Mutations in a nanobody designed against a Floricoccus DUF1934 domain-containing protein

Target sequence: MKIKIKNIVLADGEEEVIEQIHDGQVVEKNGWIYLTYVDEEGFKNVIKLNDESLMLTRFAEQNTKMNFILGQAEATIMTPVGVQFLTTDTSRFEKNGNHVKIDYSLNQNNFKFADYKLEIGFDL

Starting nanobody, numbered sequentially rather than by an antibody scheme: QVQLQESGGGLVQAGGSLRLSCAASGSLFRLSFNTWYRQAPGKQREWVATMLFNGVAAYASSVEGRFTLSRDNAKNTVYLQMNSLKPEDTAVYYCNLFRILRDYWGQGTQVTVSS

A model of the two together, with the target as the first chain:
Amino acid sequence: MKIKIKNIVLADGEEEVIEQIHDGQVVEKNGWIYLTYVDEEGFKNVIKLNDESLMLTRFAEQNTKMNFILGQAEATIMTPVGVQFLTTDTSRFEKNGNHVKIDYSLNQNNFKFADYKLEIGFDL
Amino acid sequence: QVQLQESGGGLVQAGGSLRLSCAASGSLFRLSFNTWYRQAPGKQREWVATMLFNGVAAYASSVEGRFTLSRDNAKNTVYLQMNSLKPEDTAVYYCNLFRILRDYWGQGTQVTVSS
């Protein structure tokens, strides 16, 4: 099954576009959709989503967990010097079938790093 | 996409100094954590130093006081200044840039410290 991820990073009047297509698994269980794949760096990713929320976990050298729901949610990055706590501020969460669009900013201590436009597409 | 190139490794006598560089291609370099790892033959890769988003740096106890991280955002480059080098510092040194949900790794640069 194909899992398509597009992430647009917007900061300092600049834009970076990251597009990835992964072979992975899609499972629906108890009202949740789970997407699992191994990324280009060889790290396992798990996405858990429904119509209103999405949680992405990346199991890498610096483990990352990001929560998305309209408004504020928690993000964490495990680093060699300890856990970094950040906040996602989601202004758009739209799920239309197997396509999810999330517009958010990432913040730490009232400092905004960037704005992001995340799109996730998957086959069932 | 970001590509990384390490440079500045080589052979040096104990007590000497080297400056490693990690040059990144692409934009938005300032949004990265910068981490150096090293790996000696037959050993597991170990953490050396990290510079966080806010520019705060931290070091492994084995290198603290001898190694210094710095970065130049205009040149998209991170530097690891290594002073008072010891034979135990002999390893391949790897630059890592962490960009939220994605890592970028260099190919590594060899540092050899002779006694």

All structures and changes in binding described here were predicted by a computational model, not measured.

Round 1 introduced R30S, A58Y and D103E into the starting design, the initial parent. In CDR1, R30 had formed a salt bridge with target D12 and a hydrogen bond to the target F113 backbone; A58 had touched target V81, and D103 had paired with target R58. The variant ranked lower and was dropped. Y58 and E103 kept those partners, E103 adding a hydrogen bond to the target E61 backbone, but S30 made no stable contact, a possible cost in this parent.

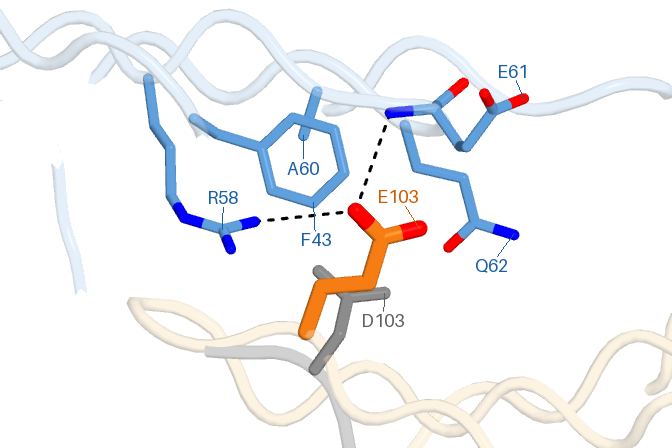
D103E near target R58 and E61, with the old side chain in gray, the new in orange and target residues in blue. Dashes in these pictures mark polar contacts in a single prediction; the text counts only contacts that most of the models share.

Round 2 combined F33I, L52Q, F53Y and R102E. F33 had rested on target I77, T79 and Q84, L52 on target V81 and F53 on target F113, while R102 had paired with target E40. The set was computed to be unfavorable. Y53 gained a hydrogen bond to target Q108, but I33 and Q52 only grazed the surface and E102 lost the salt bridge. Thinner nonpolar packing may have outweighed the gain.

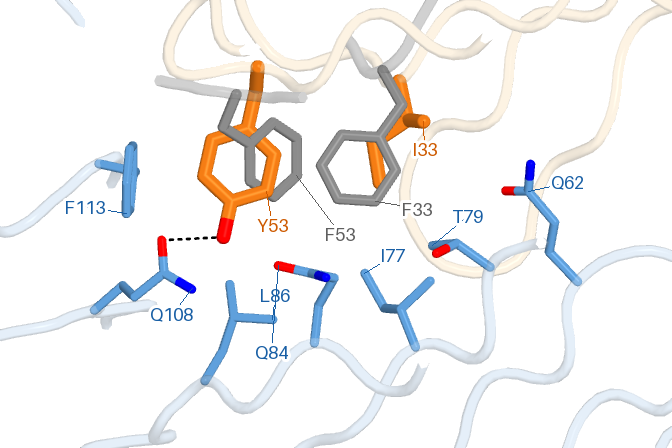
F53Y and F33I with target I77, T79, Q108 and F113.

Round 3 tested S27G, at the fringe of target E14–E16, with F33V and R102P, which replaced the ring over target I77 and the partner of target E40. This design was expected to be a weaker binder. V33 reached only target T79, and P102 skimmed target I18 and Q20. Valine probably could not span the surface that phenylalanine had covered.

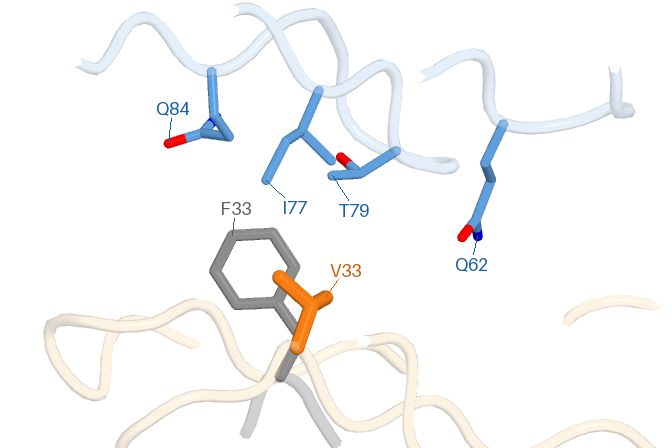
F33V with target I77, T79 and Q84.

Round 4 altered CDR3 with N96M, I100T and L101P. N96 had brushed target Q62, I100 had packed against target M66 and L106, and L101 had met target L56 and M66 while its backbone hydrogen-bonded to target R58. The result ranked below the parent. M96 settled against target Q62, but T100 retained only target L106, and P101 sat loosely without the hydrogen bond. The loop had probably lost useful cover of this hydrophobic patch.

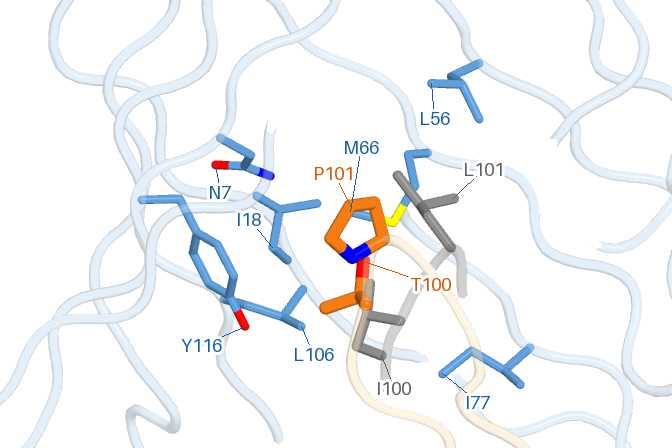
I100T and L101P with target L56, M66 and L106.

In round 5, R30Y, L52N and D103G replaced the binder's partners for target D12, V81 and R58, respectively. A weaker binder was predicted. Y30 still hydrogen-bonded to target D12 and the G103 backbone found target E41, but N52 hardly engaged the target. Giving up the charge pair with target R58 and the leucine's packing may both have mattered.

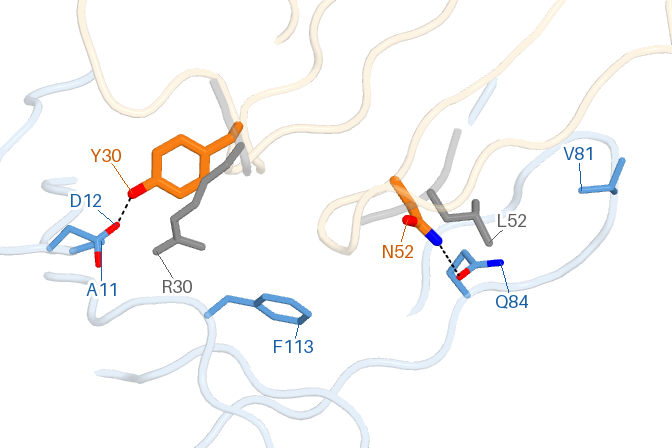
R30Y and L52N with target D12, V81 and Q84.

Round 6 comprised A58S, beside target V81, and R99V and D103E, at the salt bridges to target E16 and R58. Together they were computed to be unfavorable. S58 and E103 preserved their contacts, whereas V99 had no steady partner, suggesting that position 99 had surrendered an interaction with nothing in return.

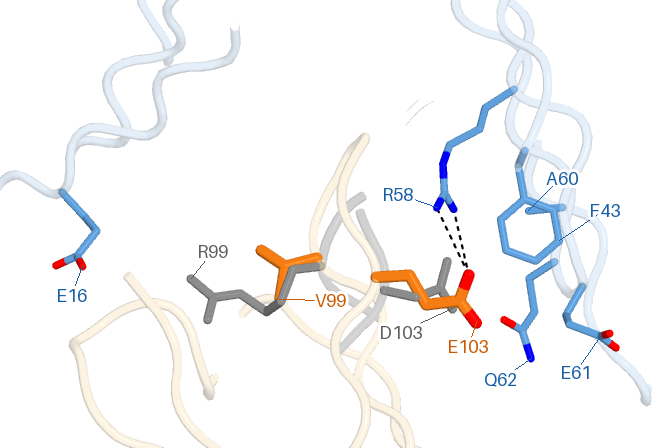
D103E and R99V with target E16, R58 and E61.

Round 7 brought F53I, R99F and I100L. F53 had lain against target F113, R99 had paired with target E16, and I100 had covered target M66 and L106. The variant ranked higher and became the parent. I53 stayed on target F113, F99 packed against target V9 and E16, and L100 now met target N7, V9, I18 and Y116. Burying the nonpolar face of these strands plausibly more than repaid the lost salt bridge, although no mutation was tested alone.

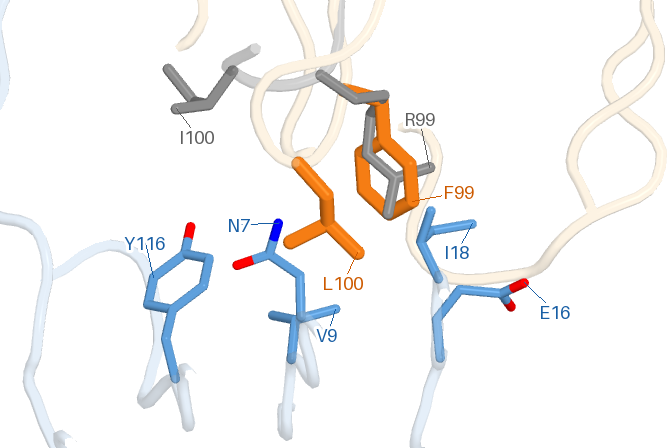
I100L and R99F with target V9, E16, I18 and Y116, the old binder overlaid on the new pose.

Round 8 applied L31V, F98L, L101T and R102I to this parent, in which L31 touched target F113 and A114, F98 target I77, L101 target M66, and R102 target Q20 and E40. The design was expected to be a stronger binder and replaced the parent. T101 packed against target L56, R58 and T64, with a backbone hydrogen bond to that arginine. V31 met target V9, I102 stayed on target Q20, and L98 made only glancing contact. In this model L100 lay on target M66 and F99 on target V9, I18 and Y116, so a better seating of CDR3 as a whole may explain the gain.

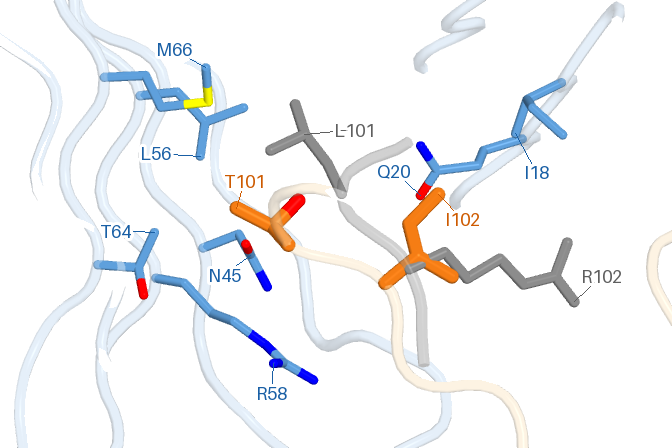
L101T and R102I with target Q20, L56, R58 and T64.

Round 9 revisited R30S, A58Y and D103E in the new parent, where R30 paired with target D12, A58 grazed target V81, and D103 paired with target R58 close to target E41. The ranking was essentially unchanged, and the parent was kept. S30 lost the salt bridge, Y58 packed against target V81, and E103 behaved like the aspartate. The contrast with round 1 suggested that the cost of these mutations depended on the surrounding interface.

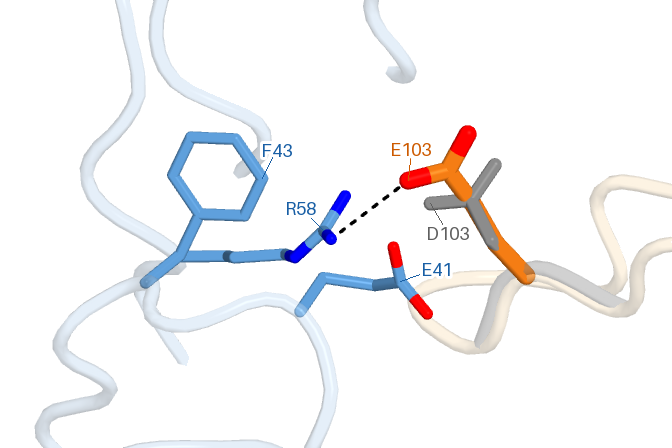
D103E with target E41, F43 and R58.

Round 10 joined R30S, at the salt bridge to target D12, with L28I and I102V. L28 had rested on target E16 and I18, and I102 on target Q20. The combination was computed to be neutral and was not retained. I28 and V102 kept the same partners, and S30 hydrogen-bonded to target D12, so these sites appeared to tolerate modest changes in shape and charge.

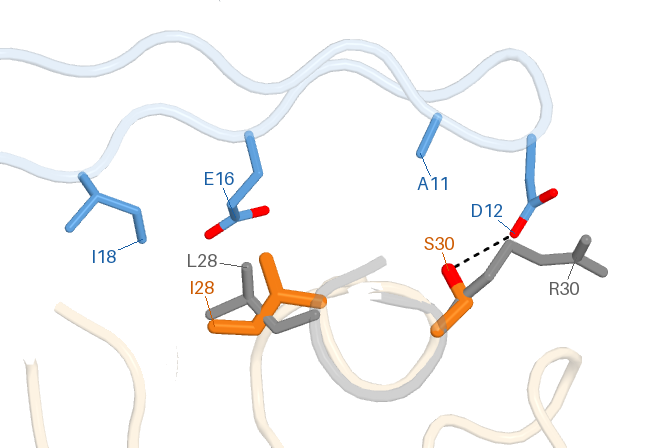
L28I and R30S with target D12, E16 and I18.

Round 11 made L100P, T101M and I102P, along the CDR3 stretch that contacted target M66, L56, R58, T64 and Q20. This variant ranked far lower. All the new side chains still packed against the target, but the backbone hydrogen bond from position 101 to target R58 disappeared. Prolines on both sides, which restrict the backbone and lack an amide hydrogen, may have distorted the loop.

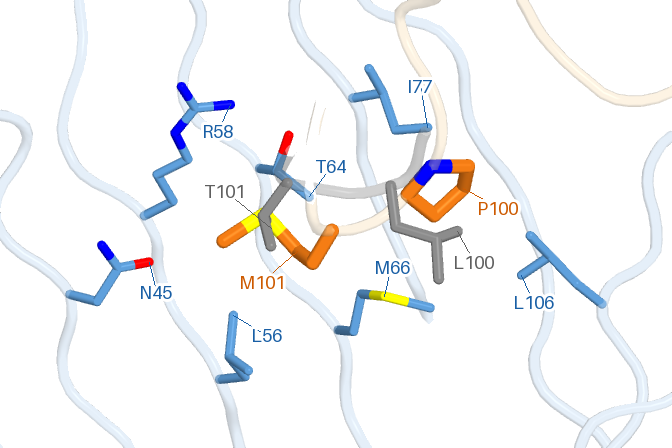
T101M and L100P with target L56, R58, M66 and L106.

Round 12 tried G26Q, I53T and L98Q. G26 had been marginally in contact with target E16, and L98 with target R58, I77 and M78, while I53 had leaned on target F113. Binding was expected to be about the same, and the parent stayed. Q26 hydrogen-bonded to target E16 and the target V17 backbone, Q98 bonded to the target M78 backbone, and T53 touched target F111 and F113. The new bonds perhaps only replaced those made with water.

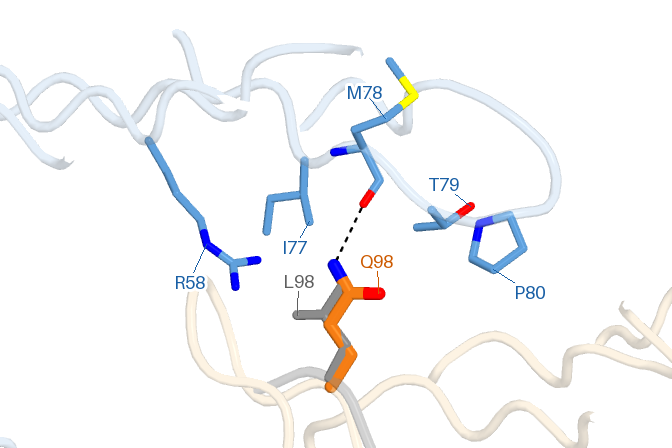
L98Q with target R58, I77 and M78.

Round 13 consisted of S27H, T50K and Y104D. S27 had skirted target E14 and E16, T50 had packed against target V81, and Y104 had grazed target I18. The mutations were computed to be strongly unfavorable. H27 hydrogen-bonded to target E14 and E16, K50 turned to target Q62 and T79, and D104 had no stable contact. Binder F33 and T35 lost target T79 and P80, respectively, so a long, charged lysine may have disrupted packing on that loop.

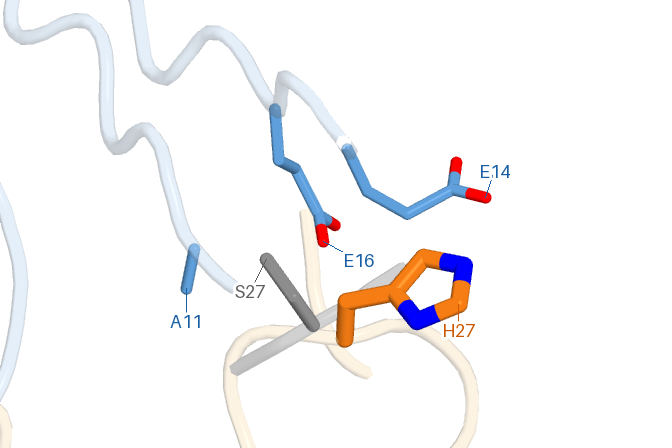
S27H with target A11, E14 and E16.

Round 14 examined G26Y, beside target E16; L52P, at the contact with target Q84; and D103Y, at the salt bridge to target R58. The parent ranked higher than this variant. Y26 packed against target E16 and I18, and Y103 against target E41 and R58, but P52 lost steady contact. As in round 5, changes at 52 and 103 came together, and either loss could have been responsible.

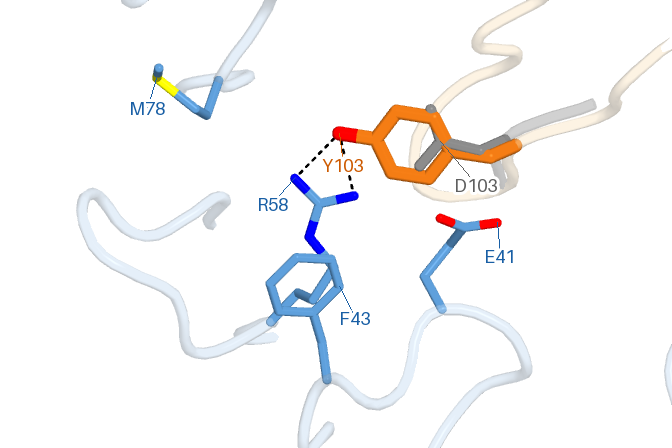
D103Y with target E41, F43 and R58.

Round 15 introduced V31I, F33R, L52I and L100D. V31 had touched target V9, F33 target I77, T79 and Q84, L52 target Q84, and L100 target M66. A much weaker binder was expected. The model could not place the nanobody reliably, so no new contacts could be assigned. Putting charges at 33 and 100, both facing largely nonpolar surface, was the likeliest cause.

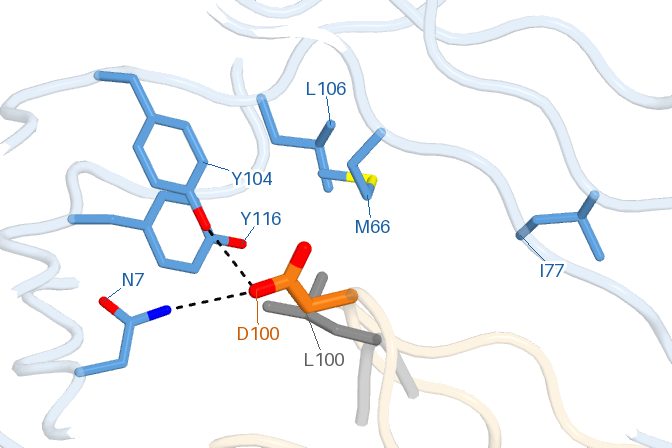
L100D with target M66, I77, L106 and Y116.

Round 16 combined L52F and I53L, at the contacts with target Q84 and F113, with L98N and F99R. L98 had been loosely engaged, whereas F99 had covered target V9, I18 and Y116. The set was computed to be unfavorable. F52 and L53 broadened their contacts, N98 remained peripheral, and R99 regained the salt bridge to target E16 at the expense of the ring's packing. Consistent with round 7, that packing seemed the more valuable interaction.

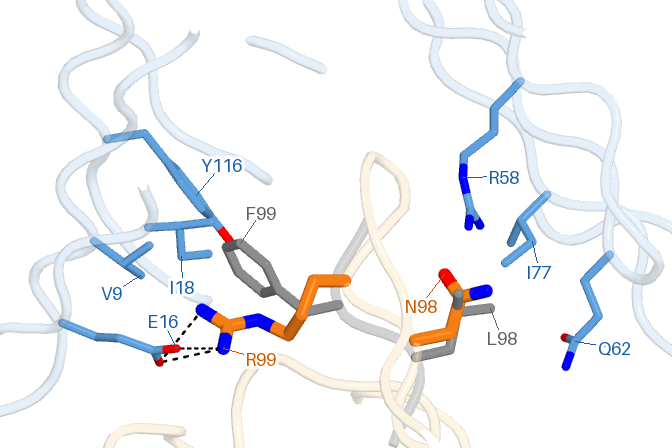
F99R and L98N with target V9, E16, I18 and Y116.

The best design overall came from round 8 and carried L31V, F53I, F98L, R99F, I100L, L101T and R102I. It ranked far higher than the starting nanobody, and its interface was predicted with confidence.

Final sequence: QVQLQESGGGLVQAGGSLRLSCAASGSLFRVSFNTWYRQAPGKQREWVATMLINGVAAYASSVEGRFTLSRDNAKNTVYLQMNSLKPEDTAVYYCNLLFLTIDYWGQGTQVTVSS

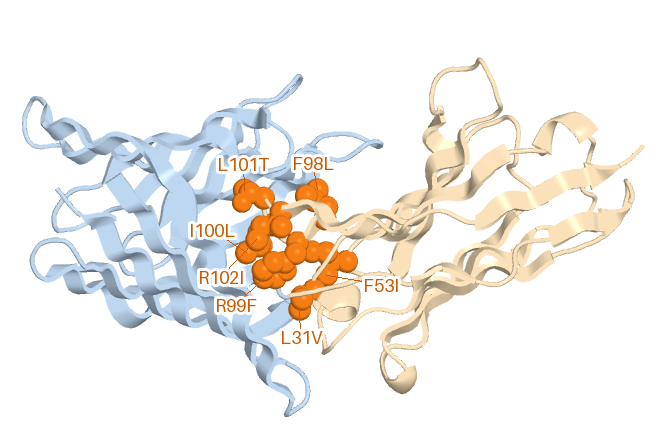
The final complex, with the target in pale blue, the binder in pale orange and side chains differing from the start as orange spheres.

With the caveat that mutations were always tested in groups, the predictions favored a largely hydrophobic CDR3 lying across the target's strands: an aromatic ring at binder position 99 for target V9, I18 and Y116, and leucine at 100 for target M66. Threonine at 101 and aspartate or glutamate at 103 engaged target R58 through a backbone hydrogen bond and a salt bridge, respectively. On the target's I77–Q84 segment, the predictions favored binder F33, supported by T35, W47, T50 and L52. Binder positions 28, 30, 53 and 98 were more accommodating, and extra peripheral hydrogen bonds brought no evident gain. The designs to avoid, by these predictions, were those with proline at 52 or 100–102, a smaller side chain at 33, or a charge at 33, 50 or 100.